User: The target is a bacterial MafI family immunity protein.

Target sequence: MMHEHKDMTITRELVANMLKDYLSHQVSLKELTHWAETAMMDAEFDENEIELLSDVVSKLGLADVRDFGLTWKDCEDYLIRLGYRAQVAVTPLA

Starting binder: MRRARREFLDAVRELWRGAREMAEAIRHSGSYGGRFEADGDSFDAADARRRFREAKARPVSKEEAVAQLVDELDDALDALLARNRRRR

Structure prediction before any mutation:
């Protein structure tokens, strides 16, 4: 088993963390879309925000069919809808 | 309460599943017999088949055809969301 066992309820924070991990290269596009696909099939969604969350997650589940996948702008727009701001920091390594 | 949200989520799932199946069929170039219809104002399989014939009649890459399909799904999902908001 590659991942921890979790009962997963889809929330704004969970989706935002997946996008953060994608933008920081902690997950690949394929892993992100697989996660989204699994969520669409099996997950429970926060009932208070089911429209926003199902819309975002369903579109993430199709991101791999586009030529350039999920762009920075796409992720920024999704994060804004979820209530988050993405910023890039470039710092020198010591 | 829960029934209405389940019906909405089921509609989104059907649209998404249909779009993914059609995208995979386009990539395999022989399995686009389509057949997906979602409830409401969403995906129309007959219309999708017509658009595939139109794309095939001109030089379009498979990647371009998939991108067009995904754009149509985006529009269908937006329409479903707008319809759901009007009902609430």
């Amino acid at each position: 088993m590659m991942h921890e066992h979790k009962d997963m309820t889809i929330t704004r924070e969970l989706v935002a963390n997946m996008l953060k991990d994608y933008l920081s290269h902690q997950v690949s596009l394929k892993e992100l879309t697989h996660w989204a696909e699994t969520a669409m099939m099996d997950a429970e969604f926060d009932e208070n925000e089911i429209e926003l969350l199902s819309d975002v997650v369903s579109k993430l589940g199709l991101a791999d069919v586009r030529d350039f996948g999920l762009t920075w702008k796409d992720c920024e727009d999704y994060l804004i809808r979820l209530g988050y701001r993405a910023q890039v920091a470039v710092t020198p390594l010591a | 309460m829960r029934r209405a949200r389940r019906e909405f989520l089921d509609a989104v799932r059907e649209l998404w599943r249909g779009a993914r199946e059609m995208a995979e069929a386009i990539r395999h170039s022989g399995s686009y017999g389509g057949r997906f219809e979602a409830d409401g104002d969403s995906f129309d399989a007959a219309d999708a088949r017509r658009r595939f014939r139109e794309a095939k009649a001109r030089p379009v890459s498979k990647e371009e055809a998939v991108a067009q399909l995904v754009d149509e799904l985006d529009d269908a999902l937006d329409a479903l969301l707008a319809r759901n908001r009007r009902r609430r």

All structures and binding outcomes here are computed predictions, not measurements.

What does p.Ala23Ile do in helix 1 of the binder, where the alanine rests against target Val65?

Advisor: This variant outperforms the starting binder in silico and becomes the working design. Ile23 still meets Val65, and its larger branched side chain probably covers that nonpolar surface better, although binder Arg20 loses its contact with target Leu62.

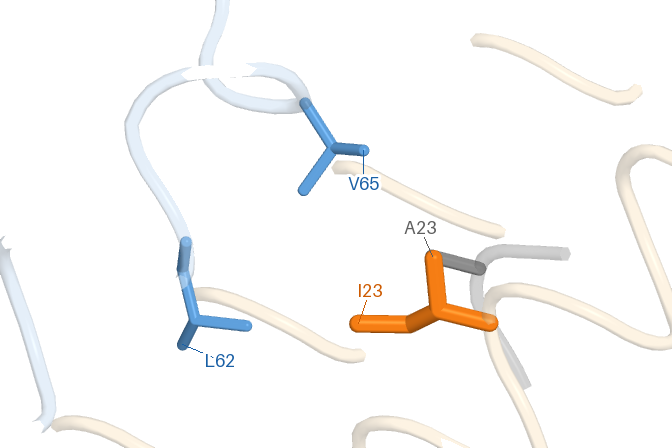
Binder p.Ala23Ile is shown with the old side chain in gray, the new one in orange, and target Leu62 and Val65 in blue. Each close-up shows one of several predicted models, with close polar atoms joined by dashes; the text counts only contacts that most of the models share.

User: What about p.Arg2Ser, p.Leu81Ile and p.Asn84Tyr together? Binder Arg2, in a loop, forms a salt bridge with target Glu47. In helix 4, Leu81 lies against target Glu51 and Asp55, and Asn84 hydrogen-bonds to Glu51.

Advisor: The combination is computed to be favorable, and all three substitutions carry forward. Ser2 has no lasting target contact, Ile81 keeps the leucine's partners, and Tyr84 lies against target Ile50 and Glu51. Binder Arg85 also gains a salt bridge to Glu51. The aromatic ring may bury more surface, but no single substitution can take the credit.

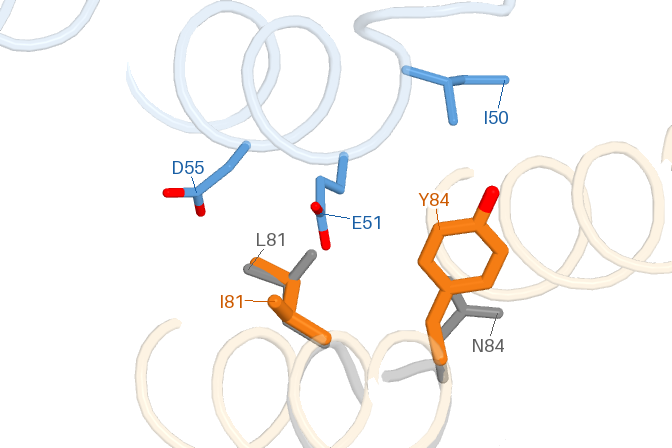
Binder p.Leu81Ile and p.Asn84Tyr appear beside target Ile50, Glu51 and Asp55.

User: Binder Arg27, in helix 1, only grazes target Asp64 and Val65. How does p.Arg27Lys fare?

Advisor: It comes out about level with the working design and is not adopted. Lys27 brushes Val65 alone. Exchanging one long, positive side chain for another probably matters little with so little contact.

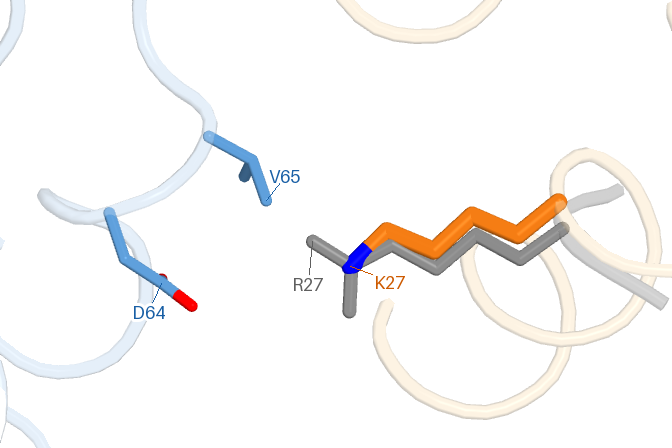
Binder p.Arg27Lys is drawn with target Asp64 and Val65.

User: In helix 1, binder Arg13 hydrogen-bonds to the backbone of target Met40 and Ala43. What happens with p.Arg13Phe?

Advisor: The variant underperforms in silico, so Arg13 stays. The ring settles against target Met40 and Met41 but cannot make those hydrogen bonds, which likely costs more than the nonpolar contact returns. Elsewhere, binder Phe8 loses touch with target Glu51, while binder Arg20 and Arg27 gain hydrogen bonds to the target backbone.

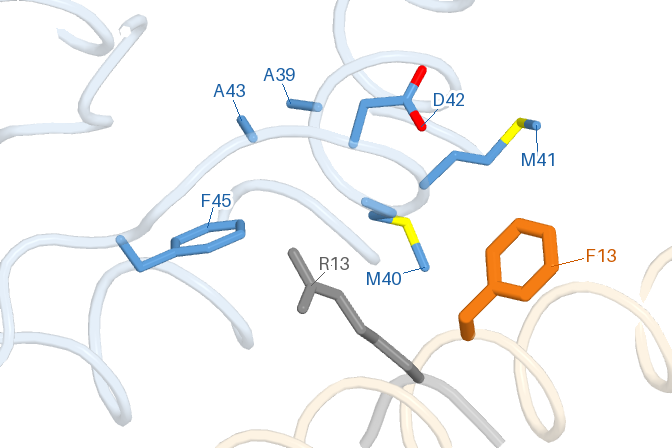
Binder p.Arg13Phe is shown among target residues including Met40, Met41 and Ala43.

User: And p.Leu77Phe in helix 4, where the binder's leucine skims target Asp55, Ser58 and Lys59?

Advisor: This substitution is computed to be unfavorable and is dropped. Phe77 presses against target Ser58, and binder Arg13 gains contact with target Met40. The contacts do not explain the loss, though a bulky, rigid ring may fit this polar patch poorly.

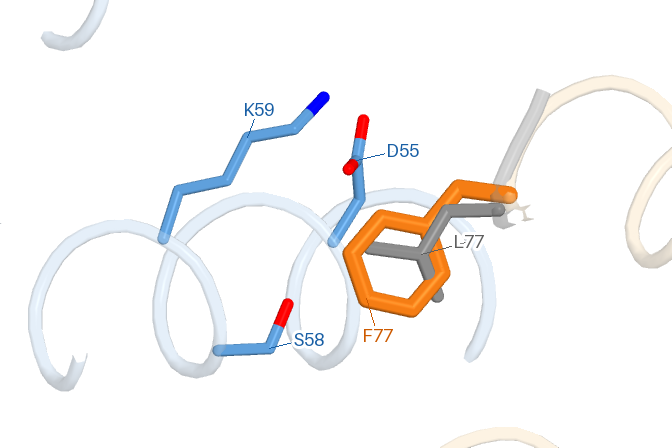
Binder p.Leu77Phe appears with target Asp55, Ser58 and Lys59.

User: Binder Ala67, in helix 4, has only a faint contact with target Asp67. What does p.Ala67Asp change?

Advisor: The computed effect is neutral, and the alanine remains. The new aspartate just reaches target Arg66, probably too loosely for the opposite charges to help. Binder Met1 gains contact with target Glu47, while binder Trp16 loses contact with target Gly61.

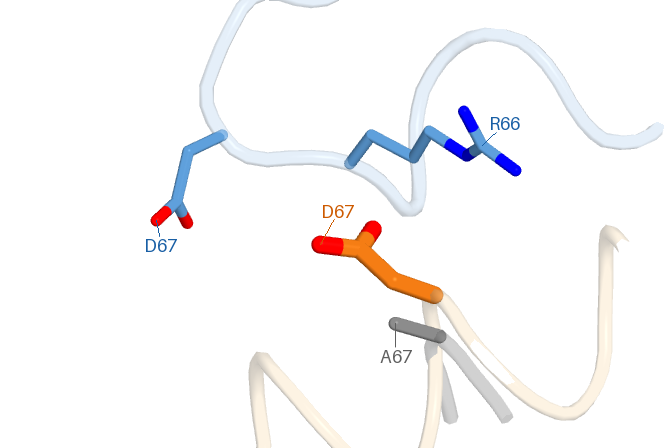
Binder p.Ala67Asp is drawn near target Arg66 and Asp67.

User: How about p.Ile81Val? This helix 4 isoleucine sits against target Glu51 and Asp55.

Advisor: In silico the variant roughly matches the working design, which keeps Ile81. The shorter valine only grazes Glu51, suggesting that the isoleucine's contacts with these acidic residues contribute little.

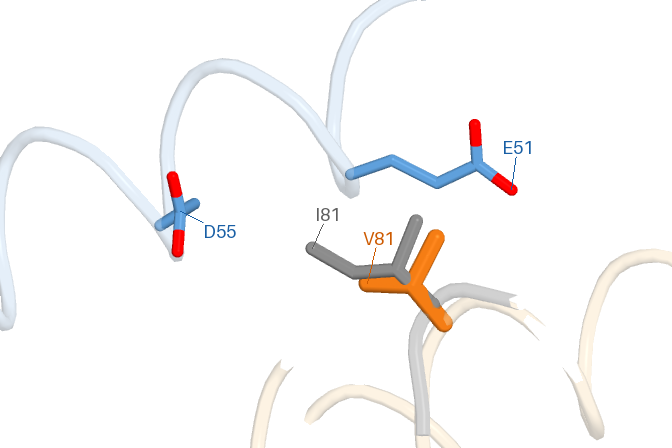
Binder p.Ile81Val is shown beside target Glu51 and Asp55.

User: Binder Phe8, in helix 1, lies against target Ile50 and Glu51. What comes of p.Phe8Met?

Advisor: Predicted binding is essentially unchanged, so Phe8 stays. Methionine reaches both partners, and its long nonpolar side chain seems able to stand in for the ring. Binder Met1 and Arg13 gain contacts, while binder Tyr84 loses its contact with target Glu51.

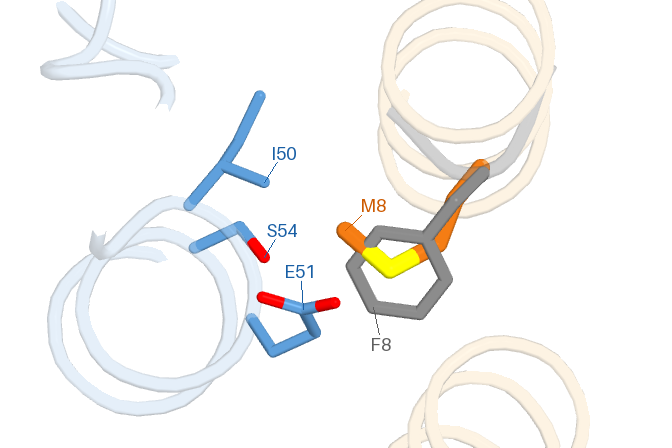
Binder p.Phe8Met appears with target Ile50, Glu51 and Ser54.

User: What about p.Leu73Arg in helix 4, where the leucine hardly reaches target Leu62?

Advisor: It is computed to be favorable and joins the working design. Arg73 hydrogen-bonds to target Ser58 and lies along Leu62, so a long stem with a polar tip plausibly suits this mixed surface. Other gains include a salt bridge from binder Asp71 to target Arg66 and a hydrogen bond from binder Arg20 to the backbone of target Gly61. Binder Trp16 gives up its hydrogen bond to the Ser58 backbone and its contact with Gly61.

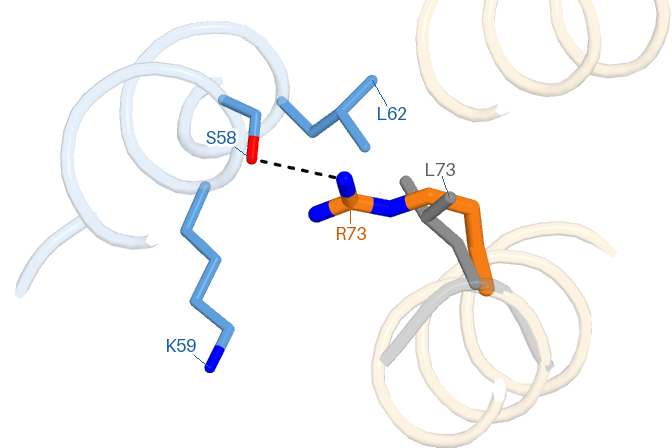
Binder p.Leu73Arg is drawn with target Ser58, Lys59 and Leu62.

User: Suppose p.Arg27Lys comes with p.Leu77Val. Binder Arg27 now touches target Val65 and hydrogen-bonds to its backbone, while binder Leu77 rests on target Asp55.

Advisor: The pair outperforms the working design in silico, and both substitutions are kept. Lys27 retains the hydrogen bond, Val77 still meets Asp55, and binder Arg73 settles against target Ser58, although binder Glu63 comes near the like-charged target Asp67. The smaller valine may leave Arg73 more room, which would also fit the result with phenylalanine at 77. That remains an inference, since the neutral result for p.Arg27Lys alone comes from an earlier design.

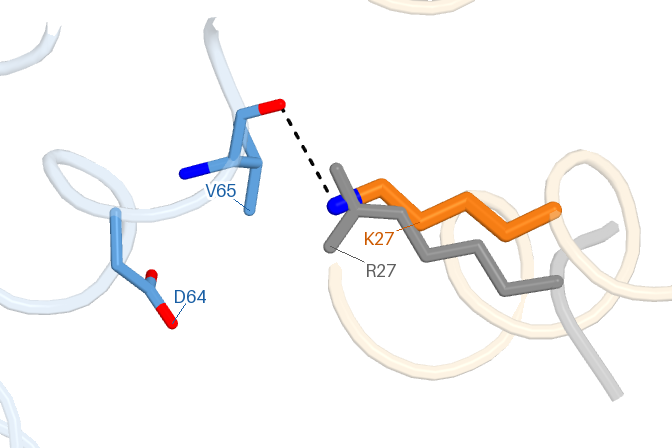
Binder p.Arg27Lys is shown near target Asp64 and Val65.

User: Binder Val66, in helix 4, also contacts target Val65. How does p.Val66Ile compare?

Advisor: It makes no appreciable computed difference, and Val66 is retained. Isoleucine touches the same residue, so its extra carbon apparently finds little more to cover.

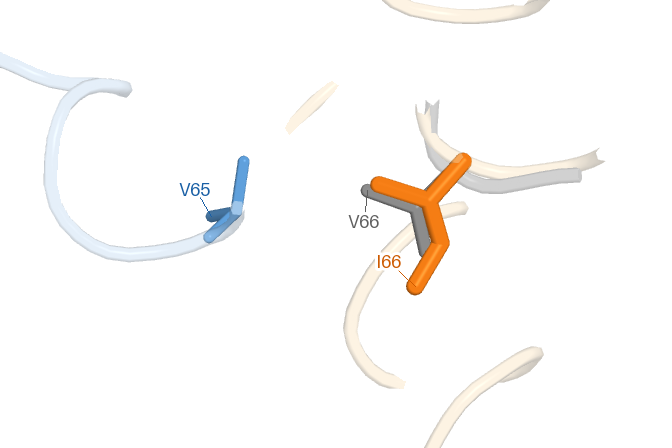
Binder p.Val66Ile appears beside target Val65.

User: With binder Phe8 still against target Ile50 and Glu51, what does p.Phe8Leu do?

Advisor: This variant underperforms in silico and is set aside. Leu8 keeps both partners and binder Arg85 gains contact with Glu51, but the salt bridge from binder Arg5 to target Glu47 disappears. Leucine may fill the site less well in this design, though its own contacts offer no clear explanation.

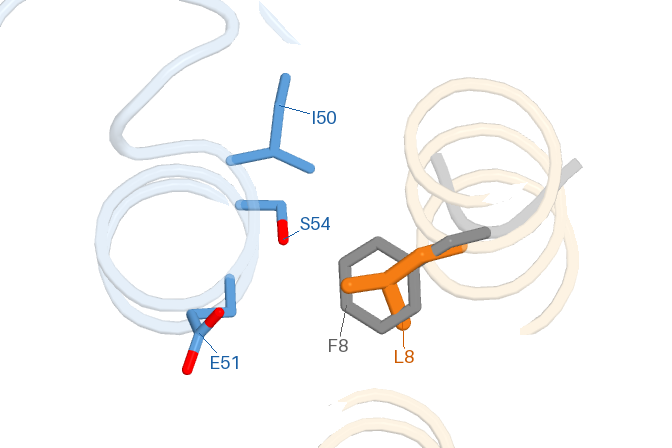
Binder p.Phe8Leu is drawn with target Ile50, Glu51 and Ser54.

User: In helix 4, binder Asp74 lies against target Lys59. What is the prediction for p.Asp74Phe?

Advisor: It is computed to be strongly unfavorable, so Asp74 stays. Phe74 touches target Lys59 and Leu62, and binder Asp78 gains a salt bridge to Lys59. However, binder Arg73 loses both its hydrogen bond and its packing with target Ser58, and binder Trp16 parts from target Met41. The aspartate's negative charge may complement the lysine while helping to position Arg73.

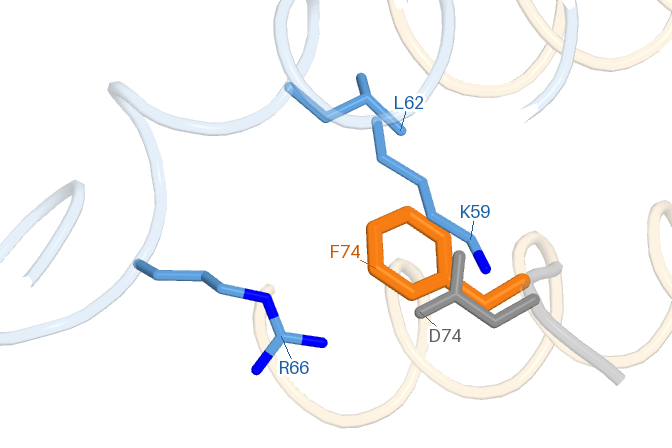
Binder p.Asp74Phe is shown with target Lys59, Leu62 and Arg66.

User: Binder Arg5, in helix 1, touches target Glu47 and Ile50 and forms a salt bridge with that glutamate. What follows from p.Arg5Ala?

Advisor: The variant outperforms the working design in silico and replaces it. Ala5 still touches Glu47, and binder Ser2 now hydrogen-bonds to that residue through both backbone and side chain. Binder Tyr84 also picks up contact with Ile50. Removing the long arginine may let the binder's N-terminus sit closer, more than repaying the lost salt bridge.

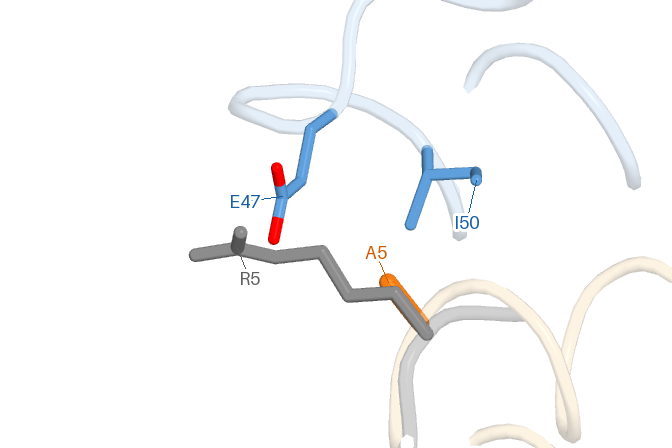
Binder p.Arg5Ala appears beside target Glu47 and Ile50.

User: What if p.Phe8Leu and p.Ala67Asp are combined? Binder Phe8 contacts target Ile50 and Glu51, and binder Ala67 now skims target Arg66.

Advisor: Together they are computed to be about neutral, and neither is adopted. Leu8 keeps only Glu51, while the new aspartate rests against Arg66. Binder Trp16 gains contact with target Gly61, and binder Arg85 with Glu51. The aspartate might offset a cost from leucine, or leucine might be better tolerated alongside binder Ala5, but this variant cannot separate the two explanations.

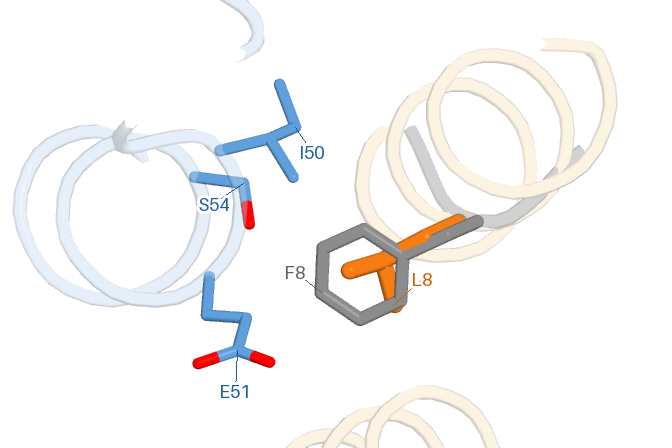
Binder p.Phe8Leu is shown near target Ile50, Glu51 and Ser54.

User: And p.Asp74Leu, replacing the binder aspartate that sits against target Lys59?

Advisor: It underperforms by a wide margin in silico, and the aspartate is kept. Leu74 still touches Lys59, but binder Arg73 loses its hydrogen bond to target Ser58. Binder Val12 and Lys27 also lose interactions, although binder Trp16 gains some. Both nonpolar replacements disrupt the same Arg73 bond, which supports the idea that Asp74 organizes this polar patch.

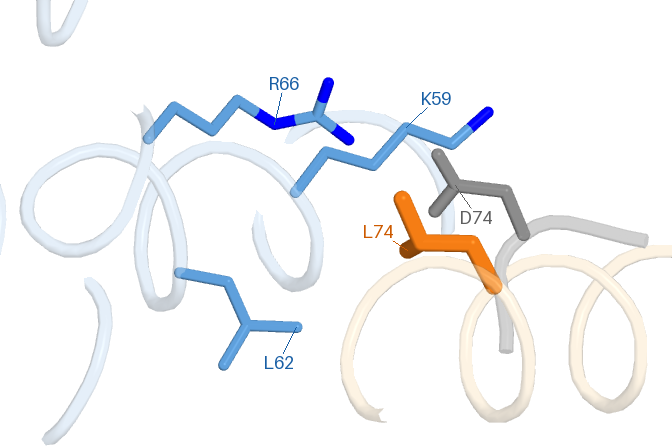
Binder p.Asp74Leu is drawn with target Lys59, Leu62 and Arg66.

User: Which design is best overall, and what does this target want from a binder?

Advisor: The best design carries p.Arg2Ser, p.Arg5Ala, p.Ala23Ile, p.Arg27Lys, p.Leu73Arg, p.Leu77Val, p.Leu81Ile and p.Asn84Tyr. It far outperforms the starting binder in silico, and its interface is predicted with confidence.

Final sequence: MSRAAREFLDAVRELWRGAREMIEAIKHSGSYGGRFEADGDSFDAADARRRFREAKARPVSKEEAVAQLVDERDDAVDALIARYRRRR

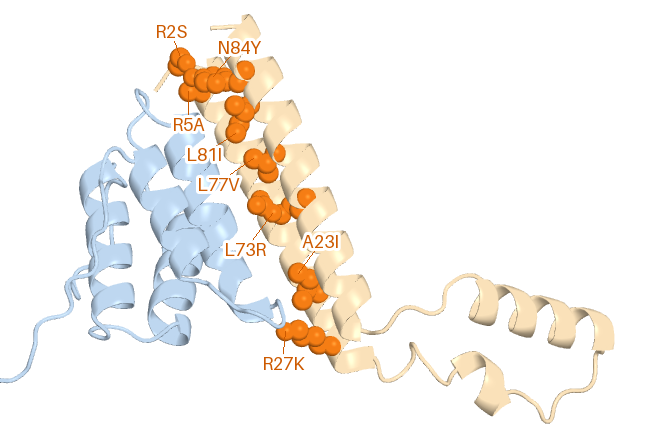
The whole final complex is shown with the target in pale blue, the binder in pale orange and the side chains that differ from the start as orange spheres.

The predictions favor a binder whose helices 1 and 4 combine well-placed polar groups with nonpolar cover. On the polar side, they favor Arg13 for hydrogen bonds to the backbone of target Met40 and Ala43, Arg73 for target Ser58 and Leu62, and especially Asp74 beside target Lys59.

For nonpolar cover, they favor isoleucine over alanine at binder position 23, against target Val65, and phenylalanine or methionine at 8, against target Ile50. Alanine at 5 appears to let binder Ser2 reach target Glu47. Binder Tyr84 and Val77 belong to favorable combinations, but their individual contributions are unresolved. Binder Trp16 spans target Glu37, Met40, Met41, Ser58 and Leu62, and binder Arg20 forms salt bridges with target Glu37 and Asp64, though no variant tests either position.

The predictions argue against nonpolar replacements for Asp74, against phenylalanine at 13 or 77 and, less consistently, against leucine at 8. Conservative single substitutions at 27, 66 and 81 leave predicted binding much the same.